# Fitting a minibinder to a DUF2314 protein

The site on this DUF2314 domain-containing protein from Sphingomonadales poses a mixed chemical problem. Its strand edges offer backbone hydrogen bonds, its hydrophobic side chains invite cover from water, and charged groups lie among them. A binder has to accommodate all three at once.

The target sequence is: MTLALAFFLVTVSASVSSAGEPVATFVERDDPELAAASAKARATLSDFLAVLDKGAPDTGGYQVKFALTPTEHIWVENVVRDGDTLTGTLGMKPLRSAHQKGDRVTVKLGEISDWGYWTRDNVAHGFHAYPVLFARLPKVEANARRRELGWPEQ

The starting minibinder, 65 residues with one strand and two helices, is: QKPKYIIEWLLNITPNLRRRAKAAGGKEKKKLEEEIEEAEERQEELEQELYPKLLEELEELEEEE

Folding the sequences together gives this model.
Amino acid sequence: MTLALAFFLVTVSASVSSAGEPVATFVERDDPELAAASAKARATLSDFLAVLDKGAPDTGGYQVKFALTPTEHIWVENVVRDGDTLTGTLGMKPLRSAHQKGDRVTVKLGEISDWGYWTRDNVAHGFHAYPVLFARLPKVEANARRRELGWPEQ
Amino acid sequence: QKPKYIIEWLLNITPNLRRRAKAAGGKEKKKLEEEIEEAEERQEELEQELYPKLLEELEELEEEE
């Protein structure tokens, strides 16, 4: 009985997880591995902007990460560029803010700490913090997230 | 002066689902749109259940300095 029930719940949870379940984690502000990941993202921002400016159909799902507040770094979706700014919508409801999912925000290029997009083969590109953050998760959970991004399991 | 801990958000695949839906037509597009709606409903349920717990955890971390 218990094993059969656990199997059913795992199957339902996997379906919810594959549907883009949001995950938040807490990190130290001066975490050196995350600082290095952000540095890579900033150093390659021009590559992202070239992809964004070219647009569909070869790529899509453009996202950038910035500090919405001093304590919360969050993803912005539906990104449109206007010179030195990007405008989009918050990808999720912030944990510690009055903002809502879908709120329109404008981000200066210098405020971007990470970026990402998807290619036609359902592979995610960018998301430079994720290899660091996934290494800190249990192996099964990290591999589930890698699989959702089209990345090799480890 | 600055807080010691930062909230970092991981993984939301709905942007890829939306990219796929824009490229698709007919039944595949409708299926992807339904998948997006289901994901958003589940996200709302998780927010109601998880966010208070995450906030408690964060507050405990902040009390430790």

Every structure and binding outcome here comes from computation, not experiment. Each mutant is compared with the parent sequence, meaning the best design so far, and all substitutions are in the binder.

## 1. Position 8

Can I order glutamate 8 to serine without worrying about losing binding?

Yes, predicted binding holds steady. This strand residue keeps its backbone hydrogen bond to target Thr25 and trades a salt bridge with target Lys65 for a hydrogen bond. Contacts with target Val27 and His73 disappear, suggesting that the long acidic side chain is dispensable. The parent sequence stays.

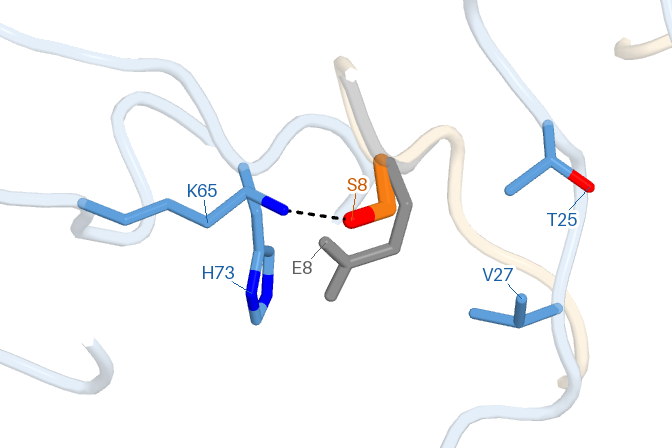
Glutamate 8 to serine, with the old side chain gray, the new one orange, and target Thr25, Val27, Lys65 and His73 blue. Each close-up shows one of several predicted models, with close polar atoms joined by dashes; the discussion ignores those that don't recur across predictions.

## 2. Position 10

Is leucine 10 to phenylalanine likely to hurt the interaction?

No, it is predicted to help. In the loop after the binder's strand, leucine touches target Val23, Thr25, Tyr130 and Leu133. Phenylalanine gives up packing against Tyr130 but adds target Pro22, Ala24, Phe134 and Leu137. The larger ring probably fills this hydrophobic pocket more completely. This mutant becomes the parent sequence.

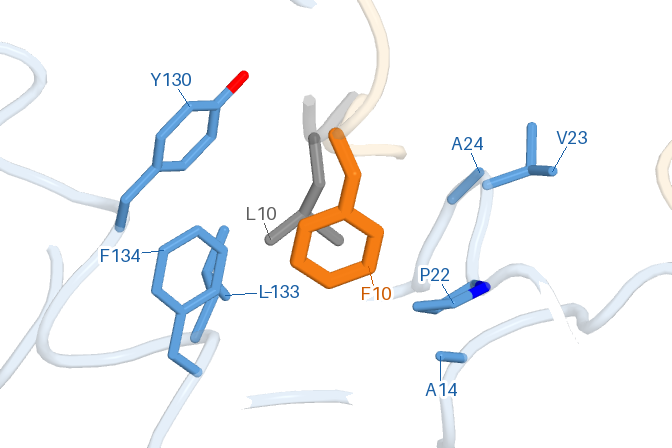
Leucine 10 to phenylalanine, with target Pro22, Val23, Tyr130, Leu133 and Phe134.

## 3. Position 11

Is leucine 11 to proline predicted to strengthen or weaken binding?

Neither; predicted binding stays about the same. This loop residue leaves target Val23 for Trp75, Phe127 and Tyr130, and its backbone bonds to target Arg145. The added contacts bring no clear benefit, perhaps because packing is lost elsewhere. Leucine stays.

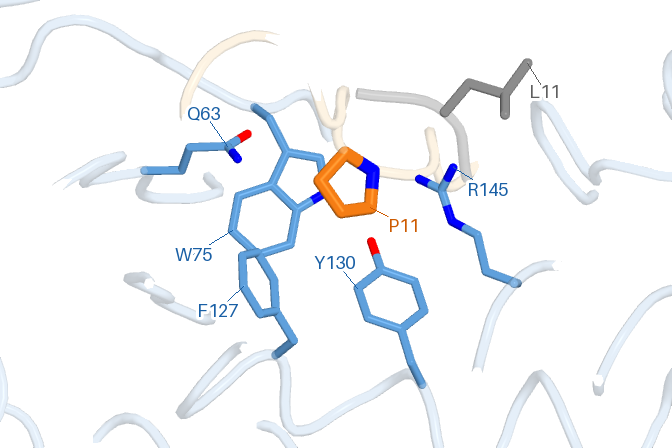
Leucine 11 to proline, the old binder overlaid on the new pose, with target Trp75, Phe127, Tyr130 and Arg145.

## 4. Positions 7, 9 and 50

How does the mutant with isoleucine 7 to leucine, tryptophan 9 to proline and leucine 50 to glutamine compare with the parent sequence?

It is predicted to bind more tightly. On the binder's strand, Leu7 keeps its backbone bonds and adds packing against target Thr25 and Leu95. Binder Pro9 loses tryptophan's hydrogen bond to target Glu72 and lies against target Lys65, His73, Ile74 and Trp75.

In the second helix, where leucine only made packing contacts, binder Gln50 hydrogen-bonds to the target backbone at Ser18, Glu21 and Val23. An amide plausibly suits that exposed backbone, but no single substitution can take the credit. All three are carried forward.

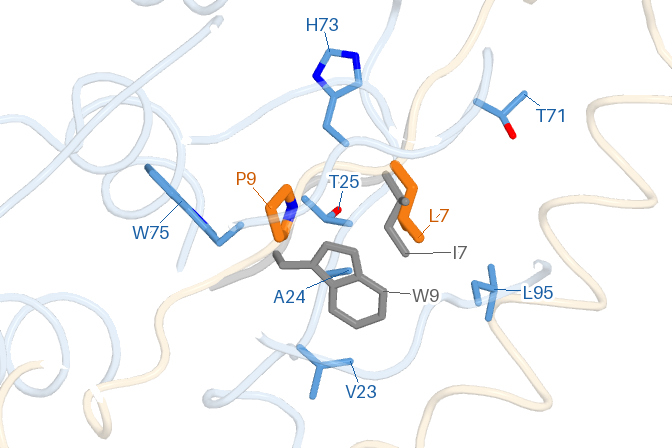
Tryptophan 9 to proline and isoleucine 7 to leucine, with target Thr25, His73, Trp75 and Leu95.

## 5. Positions 3, 50 and 58

Can I order proline 3 to isoleucine, glutamine 50 to histidine and leucine 58 to asparagine without losing binding?

No, predicted binding drops sharply. Binder Ile3, in the opening loop, loses target Pro70, and binder His50 keeps none of glutamine's hydrogen bonds. Farther along the second helix, Asn58 still touches target Phe26 and Arg96 but loses Thr71 and Leu95. Both polar and hydrophobic losses may contribute. The parent sequence stays.

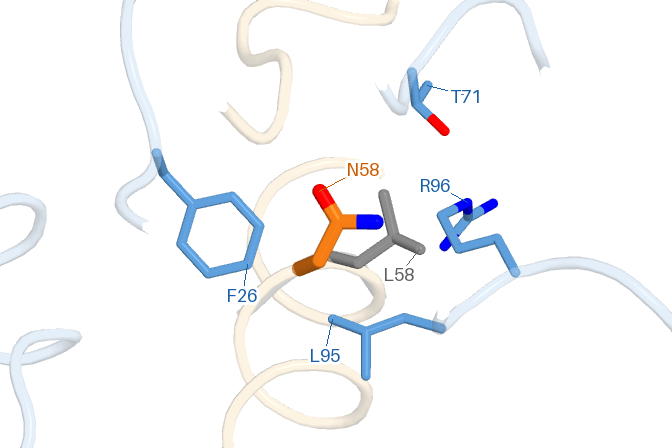
Leucine 58 to asparagine, with target Phe26, Thr71, Leu95 and Arg96.

## 6. Positions 9, 16 and 19

Are proline 9 to glutamine, asparagine 16 to methionine and arginine 19 to glycine likely to hurt the interaction?

Yes, the predicted loss is large. Binder Gln9 gains hydrogen bonds to target Glu72 and His73 but leaves Trp75. In the first helix, positions 16 and 19 both lose their bonds to target Asn122, and the methionine lies instead near target Tyr130 and Phe134. Glycine may also loosen the helix, though these effects cannot be separated. None is kept.

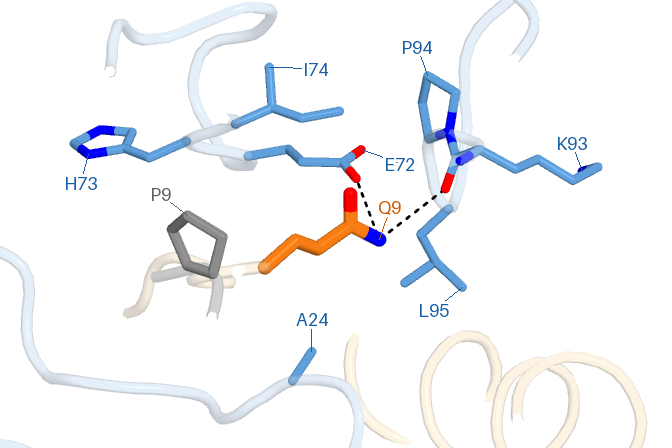
Proline 9 to glutamine, with target Glu72, His73 and Ile74.

## 7. Position 5

Is tyrosine 5 to histidine predicted to strengthen or weaken binding?

Neither; computed binding is about level. Either ring rests against target Glu28 from the start of the binder's strand, so this contact apparently does not require tyrosine. The parent sequence stays.

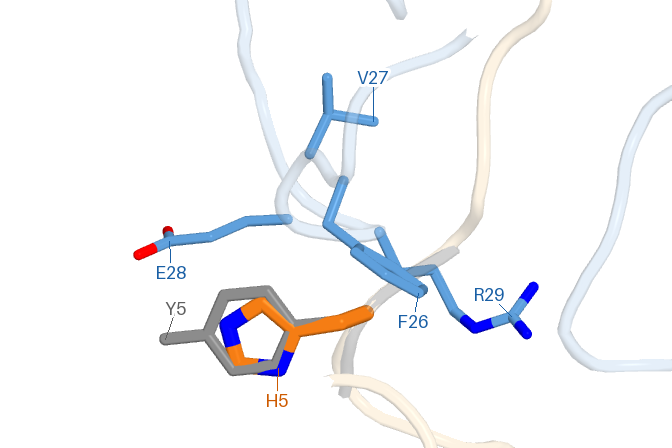
Tyrosine 5 to histidine, with target Phe26, Val27, Glu28 and Arg29.

## 8. Positions 7, 18 and 40

How does binding compare after leucine 7 to phenylalanine, arginine 18 to lysine and glutamate 40 to lysine?

The mutant is predicted to bind much as the parent sequence does. Binder Phe7 preserves the backbone bonds and the packing against target Phe26, Glu72 and Leu95. Binder Lys18 loses the salt bridge to target Glu77, which suggests that bridge is not essential, while position 40 only grazes target Lys101 either way. None is kept.

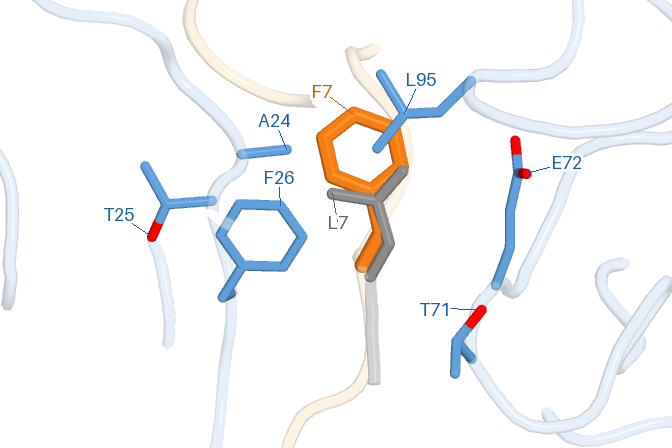
Leucine 7 to phenylalanine, with target Phe26, Glu72 and Leu95.

## 9. Positions 5, 46 and 49

Can I order tyrosine 5 to leucine, leucine 46 to tyrosine and glutamate 49 to arginine without sacrificing binding?

Yes, binding is expected to hold steady. Binder Leu5 adds target Phe26. In the second helix, Tyr46 bonds to the backbone of target Ala24, while position 49 remains peripheral. Binder Phe10 loses its backbone bond to target Val23, possibly offsetting the gains. The parent sequence stays.

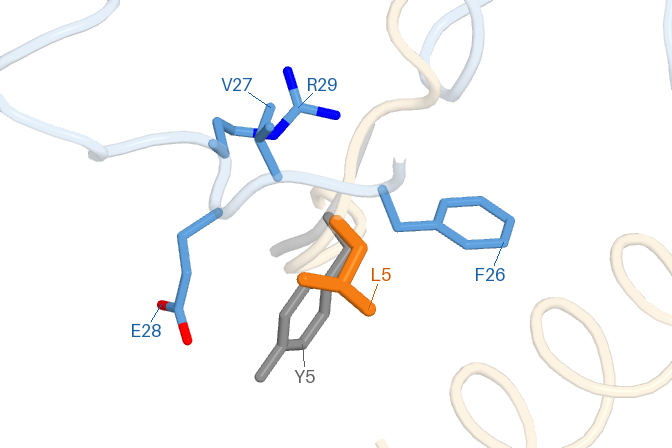
Tyrosine 5 to leucine, with target Phe26 and Glu28.

## 10. Positions 9, 19 and 43

Would proline 9 to isoleucine, arginine 19 to glutamine and glutamine 43 to serine hurt the interaction?

Yes, they are predicted to hurt it. Binder Ile9 gains a backbone bond to target His73 and touches Met92, but stops packing against target Lys65, His73 and Trp75. Binder Gln19 loses the bond to target Asn122, and position 43, in the second helix, makes little contact before or after. The losses at 9 or 19 could be responsible. None is kept.

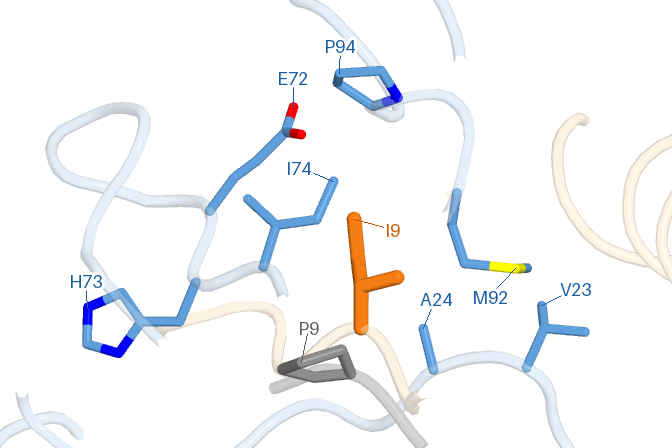
Proline 9 to isoleucine, with target His73, Ile74 and Met92.

## 11. Positions 7, 44 and 58

Are leucine 7 to asparagine, glutamate 44 to glutamine and leucine 58 to lysine predicted to strengthen or weaken binding?

They are predicted to weaken it greatly. Binder positions 7 and 58 both lose target Leu95, and the new lysine brings a positive charge near target Arg96. Position 44, in the second helix, has no lasting contact in either form. Polar groups probably cover this hydrophobic patch poorly, although neither leucine is replaced alone. The parent sequence stays.

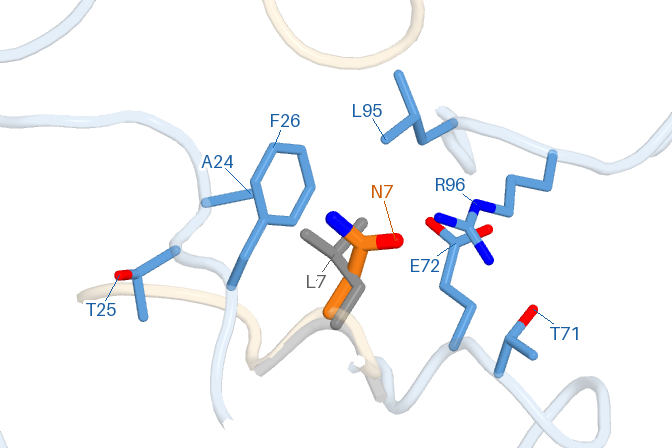
Leucine 7 to asparagine, with target Phe26, Glu72 and Leu95.

## 12. Positions 5, 9 and 49

How does the mutant with tyrosine 5 to arginine, proline 9 to histidine and glutamate 49 to glutamine compare with the parent sequence?

Its modelled binding is about the same. Binder Arg5 adds target Phe26 and Val27, while position 49 still only brushes target Ser18. Binder His9 hydrogen-bonds to target Glu72, His73 and Trp75, perhaps making up for proline's lost packing. Proline is evidently not the only workable residue here, but the parent sequence stays.

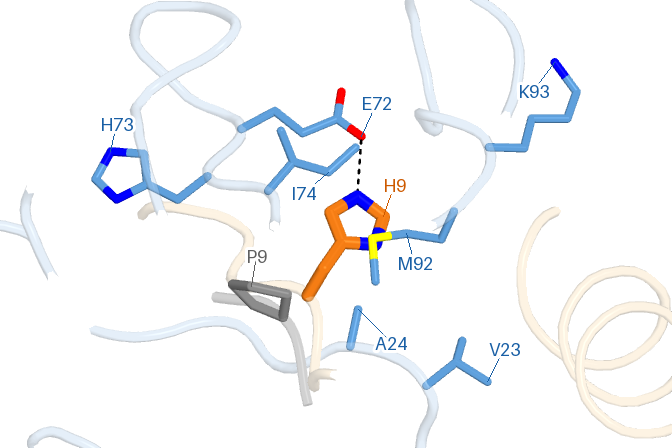
Proline 9 to histidine, with target Glu72, His73, Ile74 and Met92.

## 13. Position 23

Can I order alanine 23 to glutamine without worrying about binding?

Yes, predicted binding holds. Alanine, in the first helix, has no consistent target partner, whereas glutamine reaches the backbone of target Pro57. A hydrogen bond at the rim may do little more than replace one with water. Alanine stays.

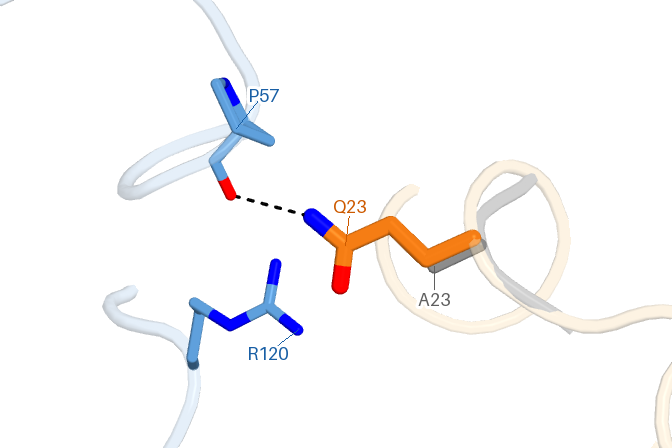
Alanine 23 to glutamine, with target Pro57 and Arg120.

## 14. Position 2

Is lysine 2 to proline likely to hurt the interaction?

No, the predicted interaction stays about the same. Both residues lie against target Arg29 from the binder's opening loop. Proline adds a backbone hydrogen bond there without evident benefit, and is not kept.

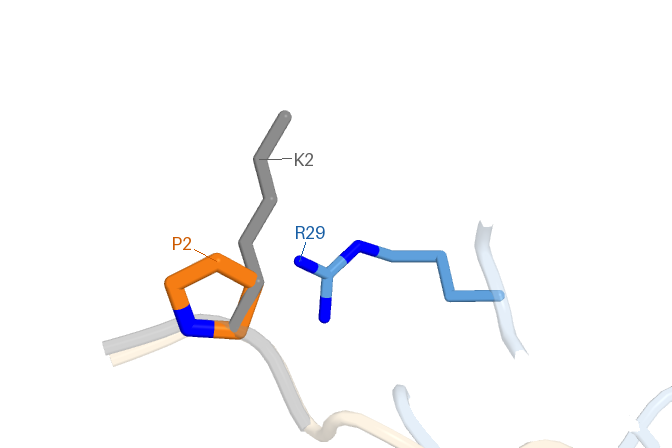
Lysine 2 to proline, with target Arg29.

## 15. Position 13

Is isoleucine 13 to valine predicted to strengthen or weaken binding?

Neither; predicted binding hardly changes. Both branched side chains touch target Glu148 from the start of the first helix, so isoleucine's extra carbon seems to add little. The parent sequence stays.

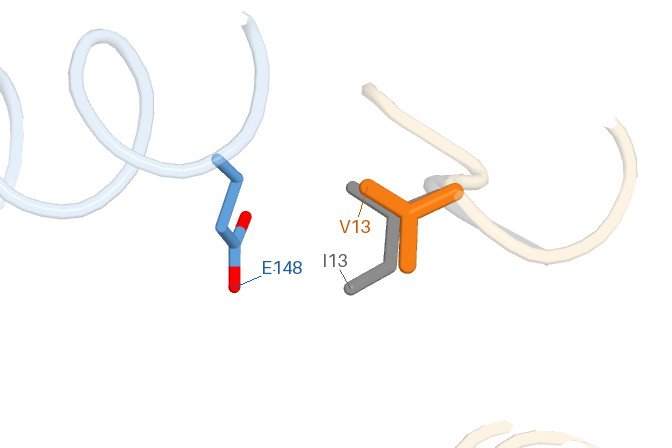
Isoleucine 13 to valine, with target Glu148.

## 16. Positions 5, 19 and 61

How does binding compare after tyrosine 5 to arginine, arginine 19 to tyrosine and leucine 61 to tryptophan?

The mutant is expected to bind about as well as the parent sequence. Binder Arg5 forms a salt bridge with target Glu28, and binder Trp61, late in the second helix, touches target Phe26 as leucine does. Binder Tyr19 leaves target Asn122 and bonds to the target backbone from Pro57 to Thr59. Binder Asn16 also loses its bond to Asn122, but binder Arg20 gains one, possibly compensating. None is kept.

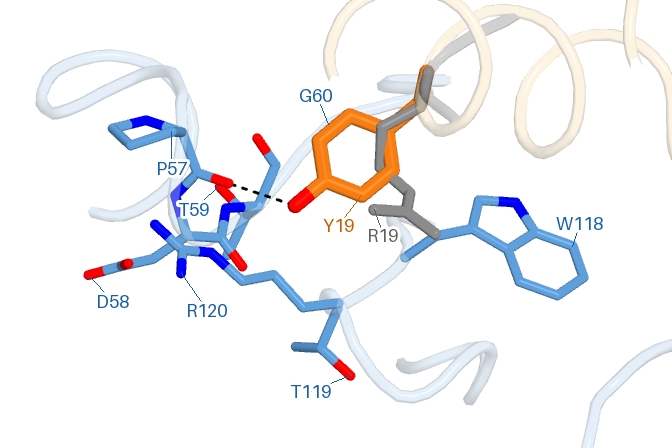
Arginine 19 to tyrosine, with target Pro57, Asp58, Thr59, Gly60 and Trp118.

## 17. Positions 15, 16 and 54

Can I order proline 15 to tyrosine, asparagine 16 to tryptophan and leucine 54 to tryptophan without losing binding?

No, predicted binding falls steeply. In the first helix, Tyr15 leaves target Gly61 and bonds to target Glu77, while positions 16 and 19 lose their hydrogen bonds to target Asn122. In the second, Trp54 extends beyond target Phe26 and Leu95 to Val23, Ala24 and Met92. Three bulky rings may disturb the fit despite the added contacts. The parent sequence stays.

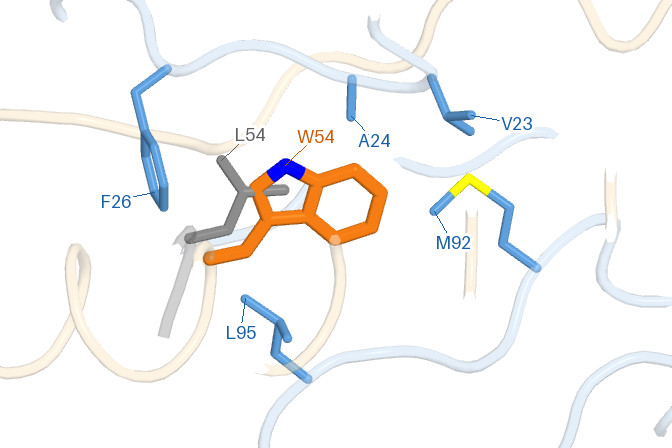
Leucine 54 to tryptophan, with target Val23, Ala24, Phe26, Met92 and Leu95.

## 18. Positions 3, 12 and 20

Are proline 3 to lysine, asparagine 12 to aspartate and arginine 20 to proline likely to hurt the interaction?

Yes, they are predicted to hurt it badly. Binder Lys3 loses hold of target Arg29, Pro70 and Thr71. Binder Asp12 puts a negative loop residue near target Glu77, and binder Pro20 loses a faint contact with target Asn122. Lost packing, charge repulsion and a proline inside the first helix are all plausible causes. None of the substitutions is kept.

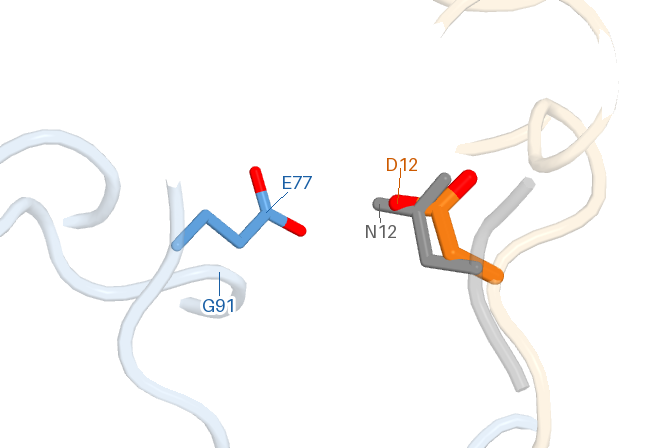
Asparagine 12 to aspartate, with target Glu77 and Gly91.

## 19. Position 6

Is isoleucine 6 to valine predicted to strengthen or weaken binding?

Neither; modelled binding stays about level. Valine loses packing against target Val27 and Arg29 but keeps the backbone bond to Val27 and contacts with target Thr71 and His73. That appears sufficient at this strand position. The parent sequence stays.

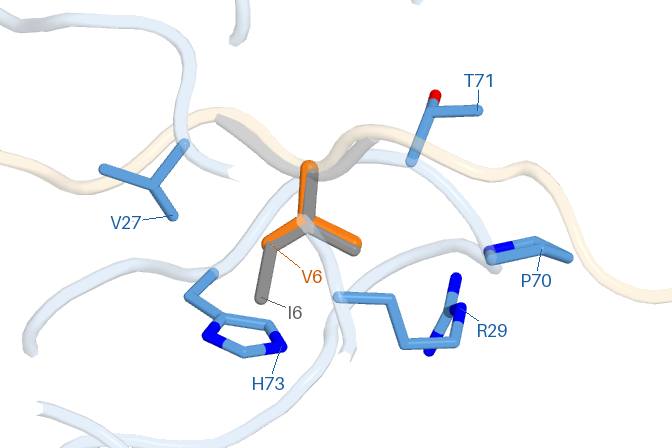
Isoleucine 6 to valine, with target Val27, Arg29, Thr71 and His73.

## What this target wants from a binder

The best design is mutant 4, which combines leucine 10 to phenylalanine with isoleucine 7 to leucine, tryptophan 9 to proline and leucine 50 to glutamine. Its interface is confidently modelled, and its predicted binding is far better than the starting design's.

Its sequence is: QKPKYILEPFLNITPNLRRRAKAAGGKEKKKLEEEIEEAEERQEELEQEQYPKLLEELEELEEEE

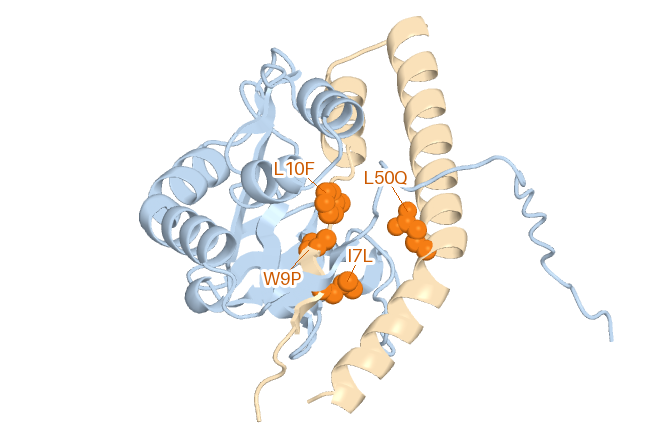
The final complex, with the target pale blue, the binder pale orange and side chains that differ from the start as orange spheres.

The predictions favor a binder strand whose positions 6 to 8 pair with the target backbone at Thr25, Val27, Thr71 and His73. After it, they favor phenylalanine at 10, facing target Leu133, Phe134 and Leu137. This is the only gain traced to a single substitution.

Evidence from combined substitutions is less certain. It favors hydrophobic side chains at binder positions 7 and 58 against target Phe26 and Leu95, with leucine at 54 alongside, and glutamine at 50 to bond with exposed target backbone. It also supports proline at 3, proline or possibly histidine at 9, and a hydrogen-bonding partner for target Asn122 on the first helix. Binder positions 2, 5, 6, 8, 11, 13 and 23 tolerate the alternatives tried.

The predictions disfavor combinations that put polar residues at binder positions 7 or 58, like charges beside target Glu77 or Arg96, glycine or proline in the middle of the first helix, or bulky rings at binder positions 15, 16 and 54 together.